The target is a transposon-transfer assisting protein, or possibly one domain of it. Its binding site is mostly helical and mixes hydrophobic side chains with polar and acidic ones.

Target sequence: MVHFTVEEENLVCVYYKADRRRTMGRMTAALPDMDRDMQALARQTIRKLEAMTDADFEDMRFLFTDE

The binder is a nanobody, starting from: EVQLVESGGGVVQPGGSLRLSCAASGFTFSDGPMYWYRQAAGIERELIASIPRLNVTRYVDSVKGRFTISRDNSENTMYLQMNSLRAEDTGLYYCAKLDIRPSWRNPSIPKPRHVWGQGTLVTVSS

Residues are numbered sequentially along each chain, not by an antibody scheme. All structures and effects on binding here come from a model's assessment of the interface, not from measurement. Each mutant is compared with the parent, the best design so far, and mutations are always in the binder.

Initially, the binder's CDR3 lies across target V14, Y15, R26, A30, D33, M34 and M38, while CDR1, CDR2 and the framework meet target V6, E7, E9, N10 and D66.

The first mutant combines D31K and P33V in CDR1. D31 has no stable target contact, and P33 rests on target N10. Computed binding is essentially unchanged. V33 keeps the N10 contact and K31 finds no partner, so the interface apparently gains nothing.

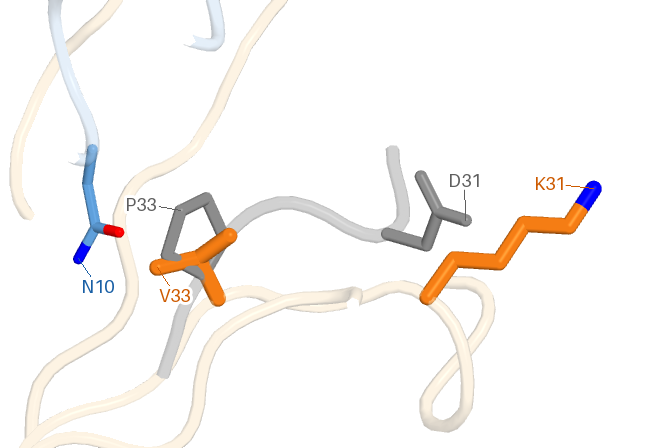
P33V and D31K near target N10, with old side chains in gray, new ones in orange and target residues in blue. In every panel, a dashed line is a polar contact in that particular model; only those that persist from model to model count as bonds in the text.

K111H replaces a CDR3 lysine lying against target D33. The prediction stays about level, and the parent stands. Histidine keeps that contact and adds a hydrogen bond to the D33 backbone, perhaps only offsetting the loss of positive charge beside an acid.

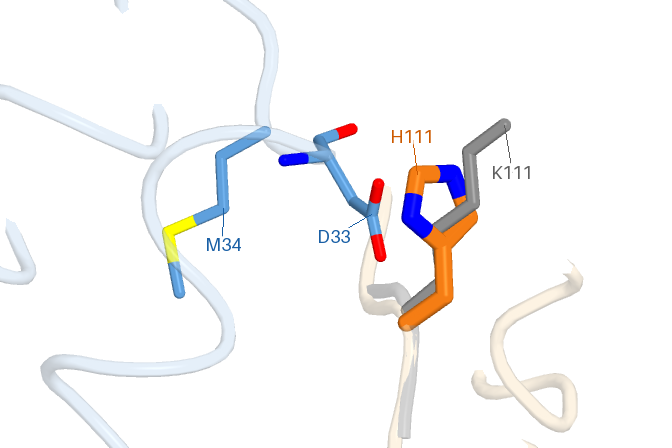
K111H beside target D33 and M34.

W104P and K111I change CDR3 together. W104 has no lasting partner, while K111 touches target D33. Computed binding goes up sharply, and this mutant becomes the parent. I111 meets both A30 and D33 of the target, and P104 grazes D33. Isoleucine may suit the nonpolar A30, and proline may stiffen the loop, but their shares cannot be separated.

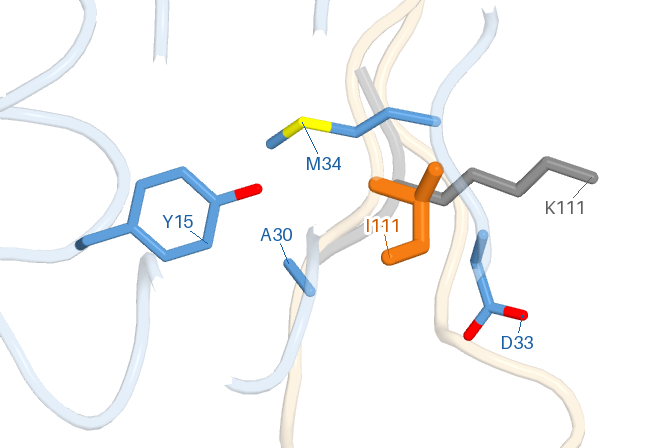
K111I among target Y15, A30, D33 and M34.

L54R alters a CDR2 contact with target D66, and P112L replaces a CDR3 proline nestled against target Y15, M34 and M38. The pair is predicted to weaken binding and is dropped. R54 touches D66 without a salt bridge. L112 gains target L11 and V14 but loses M34, and binder Y35 loses its packing against N10. The larger leucine may shift the loop, though either mutation could be responsible.

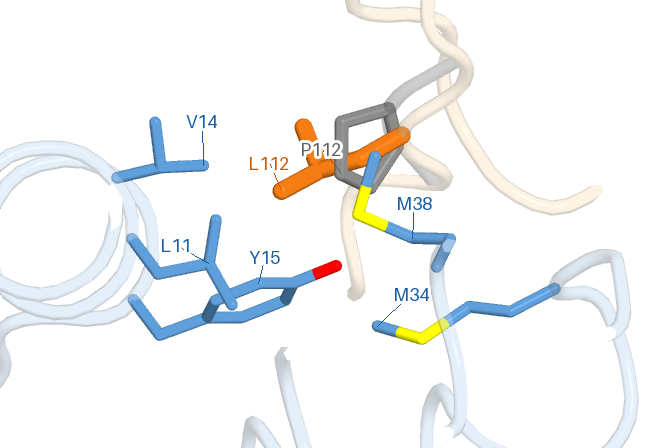
P112L with target L11, V14, Y15, M34 and M38.

Next come S50G in CDR2 and L98V in CDR3. In the current parent, S50 hydrogen-bonds to target N10, and L98 brushes target V14 and M38. This mutant comes out behind in the prediction. G50 only skims target V6, V98 has no stable contact, and binder L54 leaves D66. Shortening both side chains probably removes useful polar and hydrophobic support.

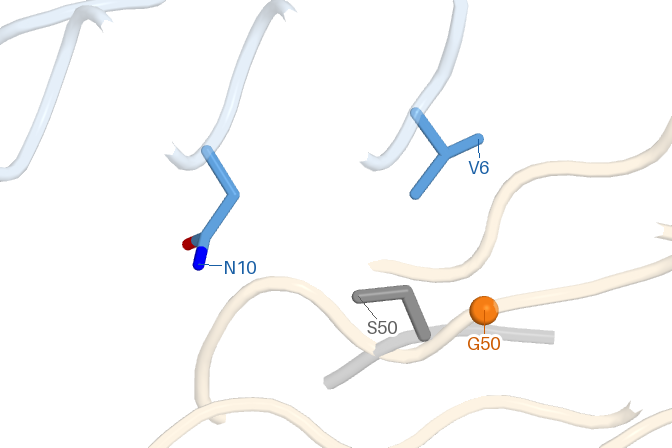
S50G near target V6 and N10.

Y35Q replaces a CDR1 tyrosine that lies against target N10 and hydrogen-bonds to it. Computed binding hardly moves. Glutamine makes only a glancing N10 contact, but binder L47 now meets target E7, and binder R58 bonds to the backbone of target L63, which may compensate. The parent keeps Y35.

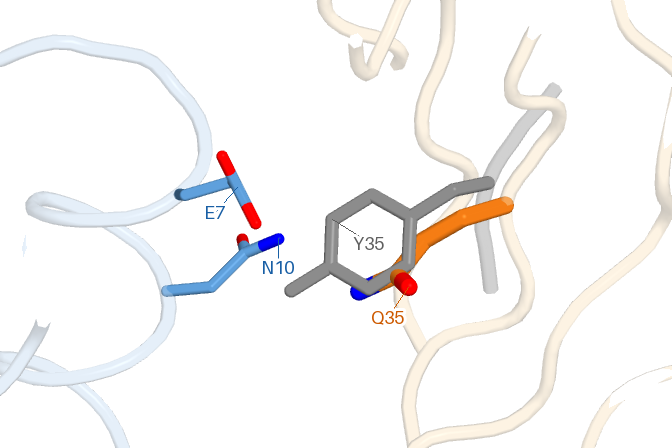
Y35Q beside target E7 and N10.

L54G removes the CDR2 side chain that touches target D66. The mutant is predicted to bind about as well as the parent. Glycine makes no lasting contact, suggesting that the leucine contributes little against this acidic residue.

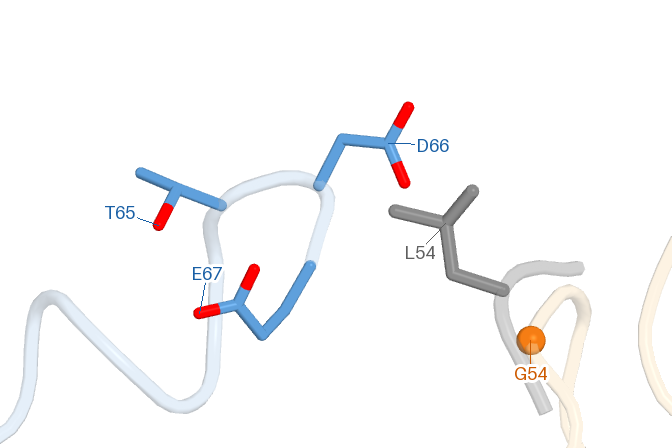
L54G opposite target T65, D66 and E67.

L54G is then paired with N106D in CDR3. L54 touches target D66, whereas N106 has no regular partner. The prediction shows no real change, and neither mutation is kept. G54 grazes D66 and D106 stays unengaged. Binder R105 gains a hydrogen bond to the target A29 backbone while binder I109 loses R26, possibly an even trade.

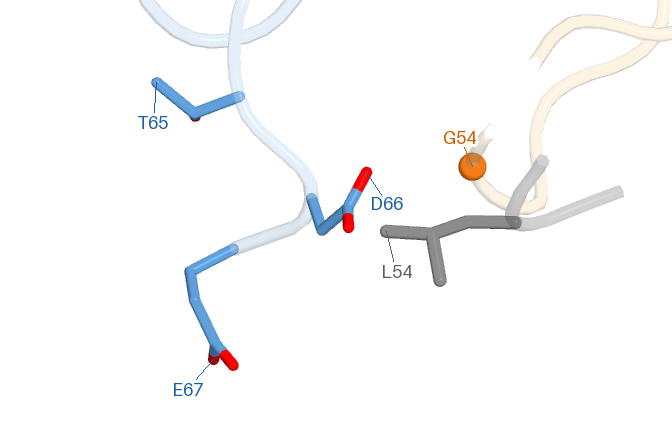
L54G, from the double mutant, with target T65, D66 and E67.

H114Y changes a CDR3 histidine resting on target M38. This single mutation is predicted to strengthen binding and joins the parent. Y114 has the same partner, while binder Y35 loses its packing and S50 its hydrogen bond with target N10. The contacts alone do not explain the gain, although a larger aromatic ring may cover methionine better.

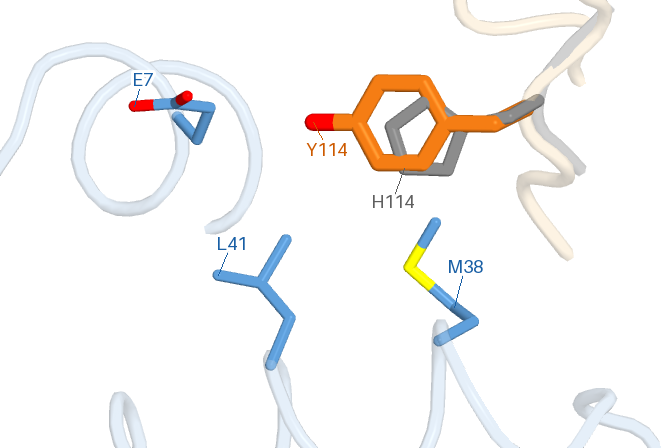
H114Y with target E7, M38 and L41.

P33V now appears alone, replacing the CDR1 proline on target N10. Computed binding holds steady, so P33 stays. Valine preserves the contact, while binder Y35 picks up target E7 and binder I111 picks up M34. Either small nonpolar residue seems adequate here.

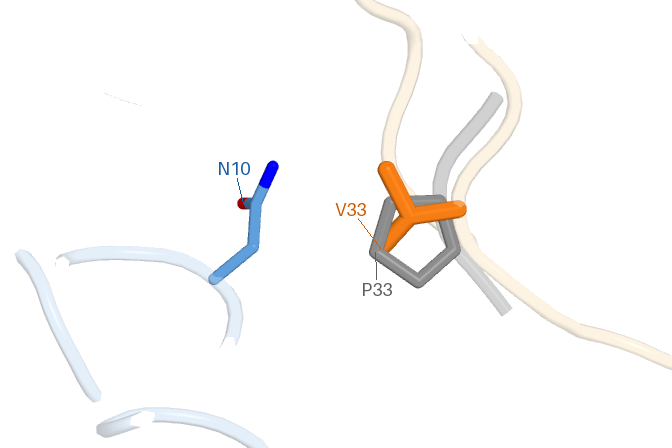
P33V against target N10.

I111Y exchanges the CDR3 isoleucine that contacts target A30 and D33. Computed binding goes down. Tyrosine retains D33 but loses A30. Because the mutation stands alone, it shows that this position matters to the prediction, probably because a compact aliphatic side chain fits better than a bulky ring.

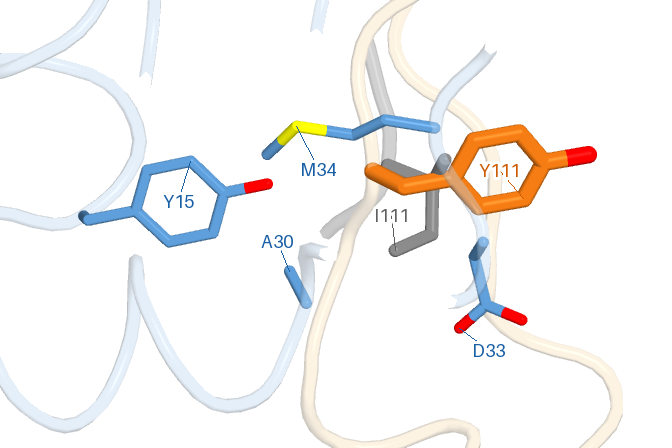
I111Y among target Y15, A30, D33 and M34.

P110M and Y114S both fall in CDR3. P110 lies against target V14 and Y15, with a hydrogen bond from its backbone to Y15, and Y114 covers target M38. The mutant is predicted to bind worse. M110 keeps only the hydrogen bond, S114 scarcely reaches M38, and binder S108 loses its backbone bond to target R26. The lost packing likely outweighs new contacts elsewhere with target L11 and E67.

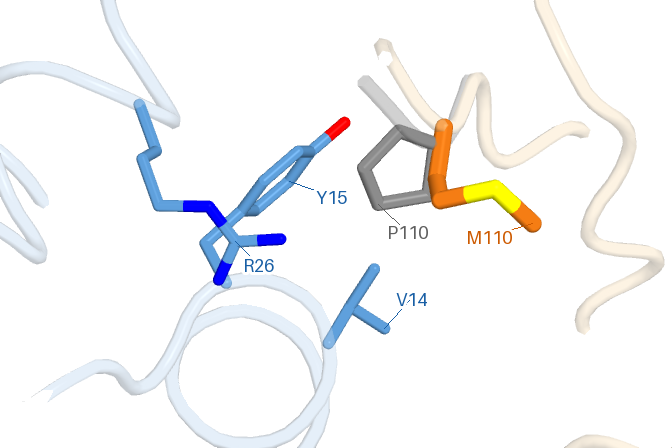
P110M near target V14, Y15 and R26.

S108D and Y114W also alter CDR3, where the S108 backbone bonds to target R26 and Y114 sits on target M38. The mutant roughly ties with the parent in the prediction and is not kept. D108 retains the bond, as one might expect of a backbone interaction, but forms no salt bridge. W114 adds target E7 and binder I109 adds A29, without evident benefit.

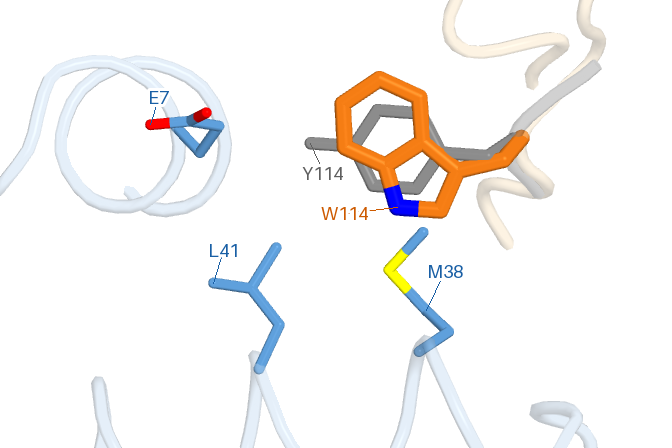
Y114W, from the double mutant, with target E7, M38 and L41.

P110Y and Y114L replace the proline on target V14 and Y15 and the tyrosine on target M38. Together they come out behind in the prediction. Y110 holds the backbone bond to Y15 without the packing, and L114 only brushes M38. Binder S108 loses its bond to R26 and I111 loses A30, although P112 gains target L11. Proline may be shaping the loop, but the loss of the aromatic ring at 114 could also account for the result.

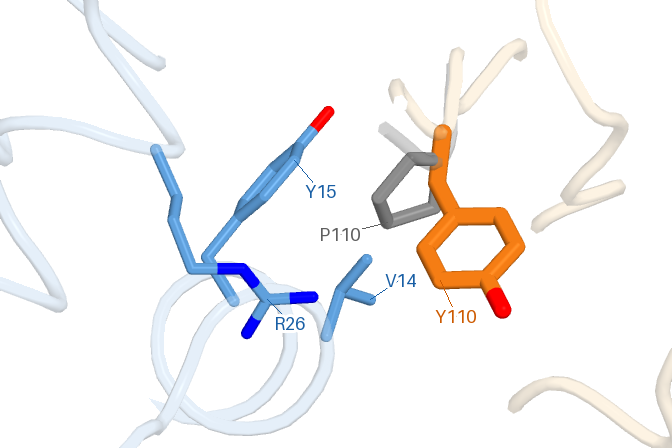
P110Y near target V14, Y15 and R26.

Y114W by itself enlarges the ring lying on target M38. Predicted binding is much the same, so Y114 stays. Tryptophan touches target E7 as well as M38, binder Y35 gains E7, and binder S50 regains its bond to N10. Either large aromatic seems sufficient to cover the methionine.

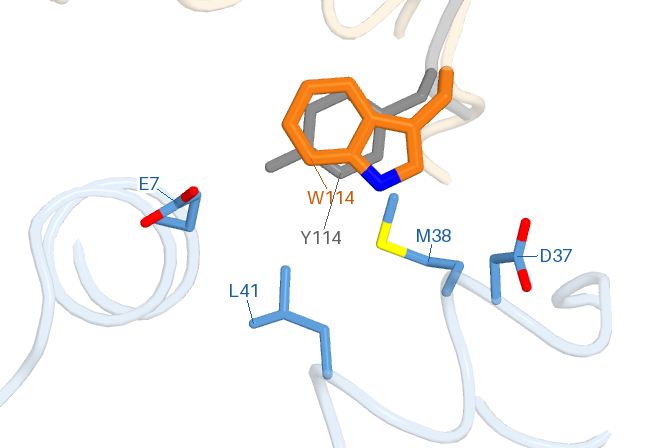
Y114W with target E7, D37, M38 and L41.

R58I in CDR2 is combined with I111V in CDR3. R58 touches target V6 and forms a salt bridge with E9, while I111 meets target A30 and D33. This mutant is predicted to bind better and becomes the parent. I58 keeps V6 without the salt bridge, and V111 contacts D33 and M34. Binder P33 gains target V14, while Y35 packing and the S50 hydrogen bond return at N10. Smaller branched side chains may let the surfaces settle together, though neither mutation is tested alone.

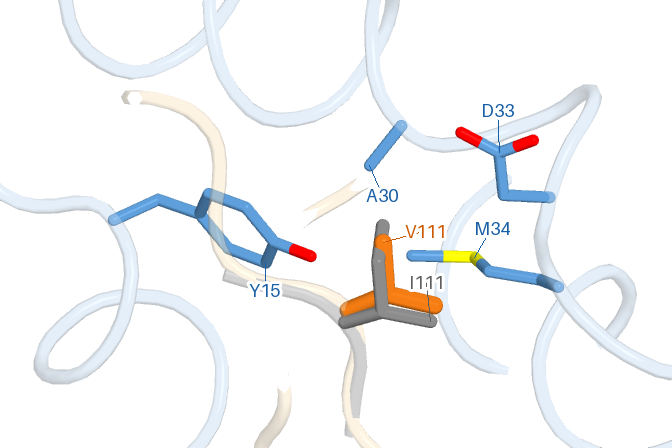
I111V among target Y15, A30, D33 and M34.

The best design overall carries R58I, W104P, K111V and H114Y, and it comes out far ahead of the start in the prediction, with a confidently modelled interface.

Its sequence is: EVQLVESGGGVVQPGGSLRLSCAASGFTFSDGPMYWYRQAAGIERELIASIPRLNVTIYVDSVKGRFTISRDNSENTMYLQMNSLRAEDTGLYYCAKLDIRPSPRNPSIPVPRYVWGQGTLVTVSS

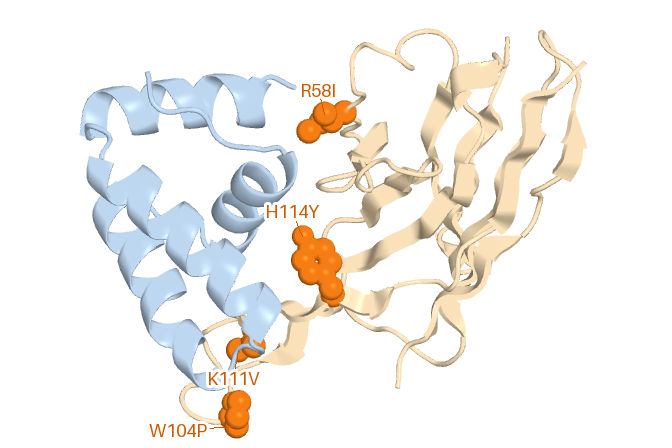
The whole final complex, with the target in pale blue, the binder in pale orange and side chains that differ from the start as orange spheres.

The predictions favor a binder whose CDR3 fits closely over target V14, Y15, M34 and M38. That means a compact, branched hydrophobic residue at 111, valine or isoleucine, and a large aromatic at 114, tyrosine or tryptophan, against M38. The best design also keeps prolines at 110 and 112 and surrounds target D33 with S103, P104 and a salt bridge from R105.

Elsewhere, the favored design offers hydrogen bonds from Y35 and S50 to target N10 and from Y37 to target E7, with nonpolar L47 and I58 on target V6. The salt bridge to E9 appears dispensable, as does the side chain at binder position 54, and position 35 tolerates glutamine. The predictions argue against tyrosine at 111. On the weaker evidence of paired mutations, they also discourage replacing P110 or P112 with larger residues, giving up the ring at 114, and trimming S50 and L98.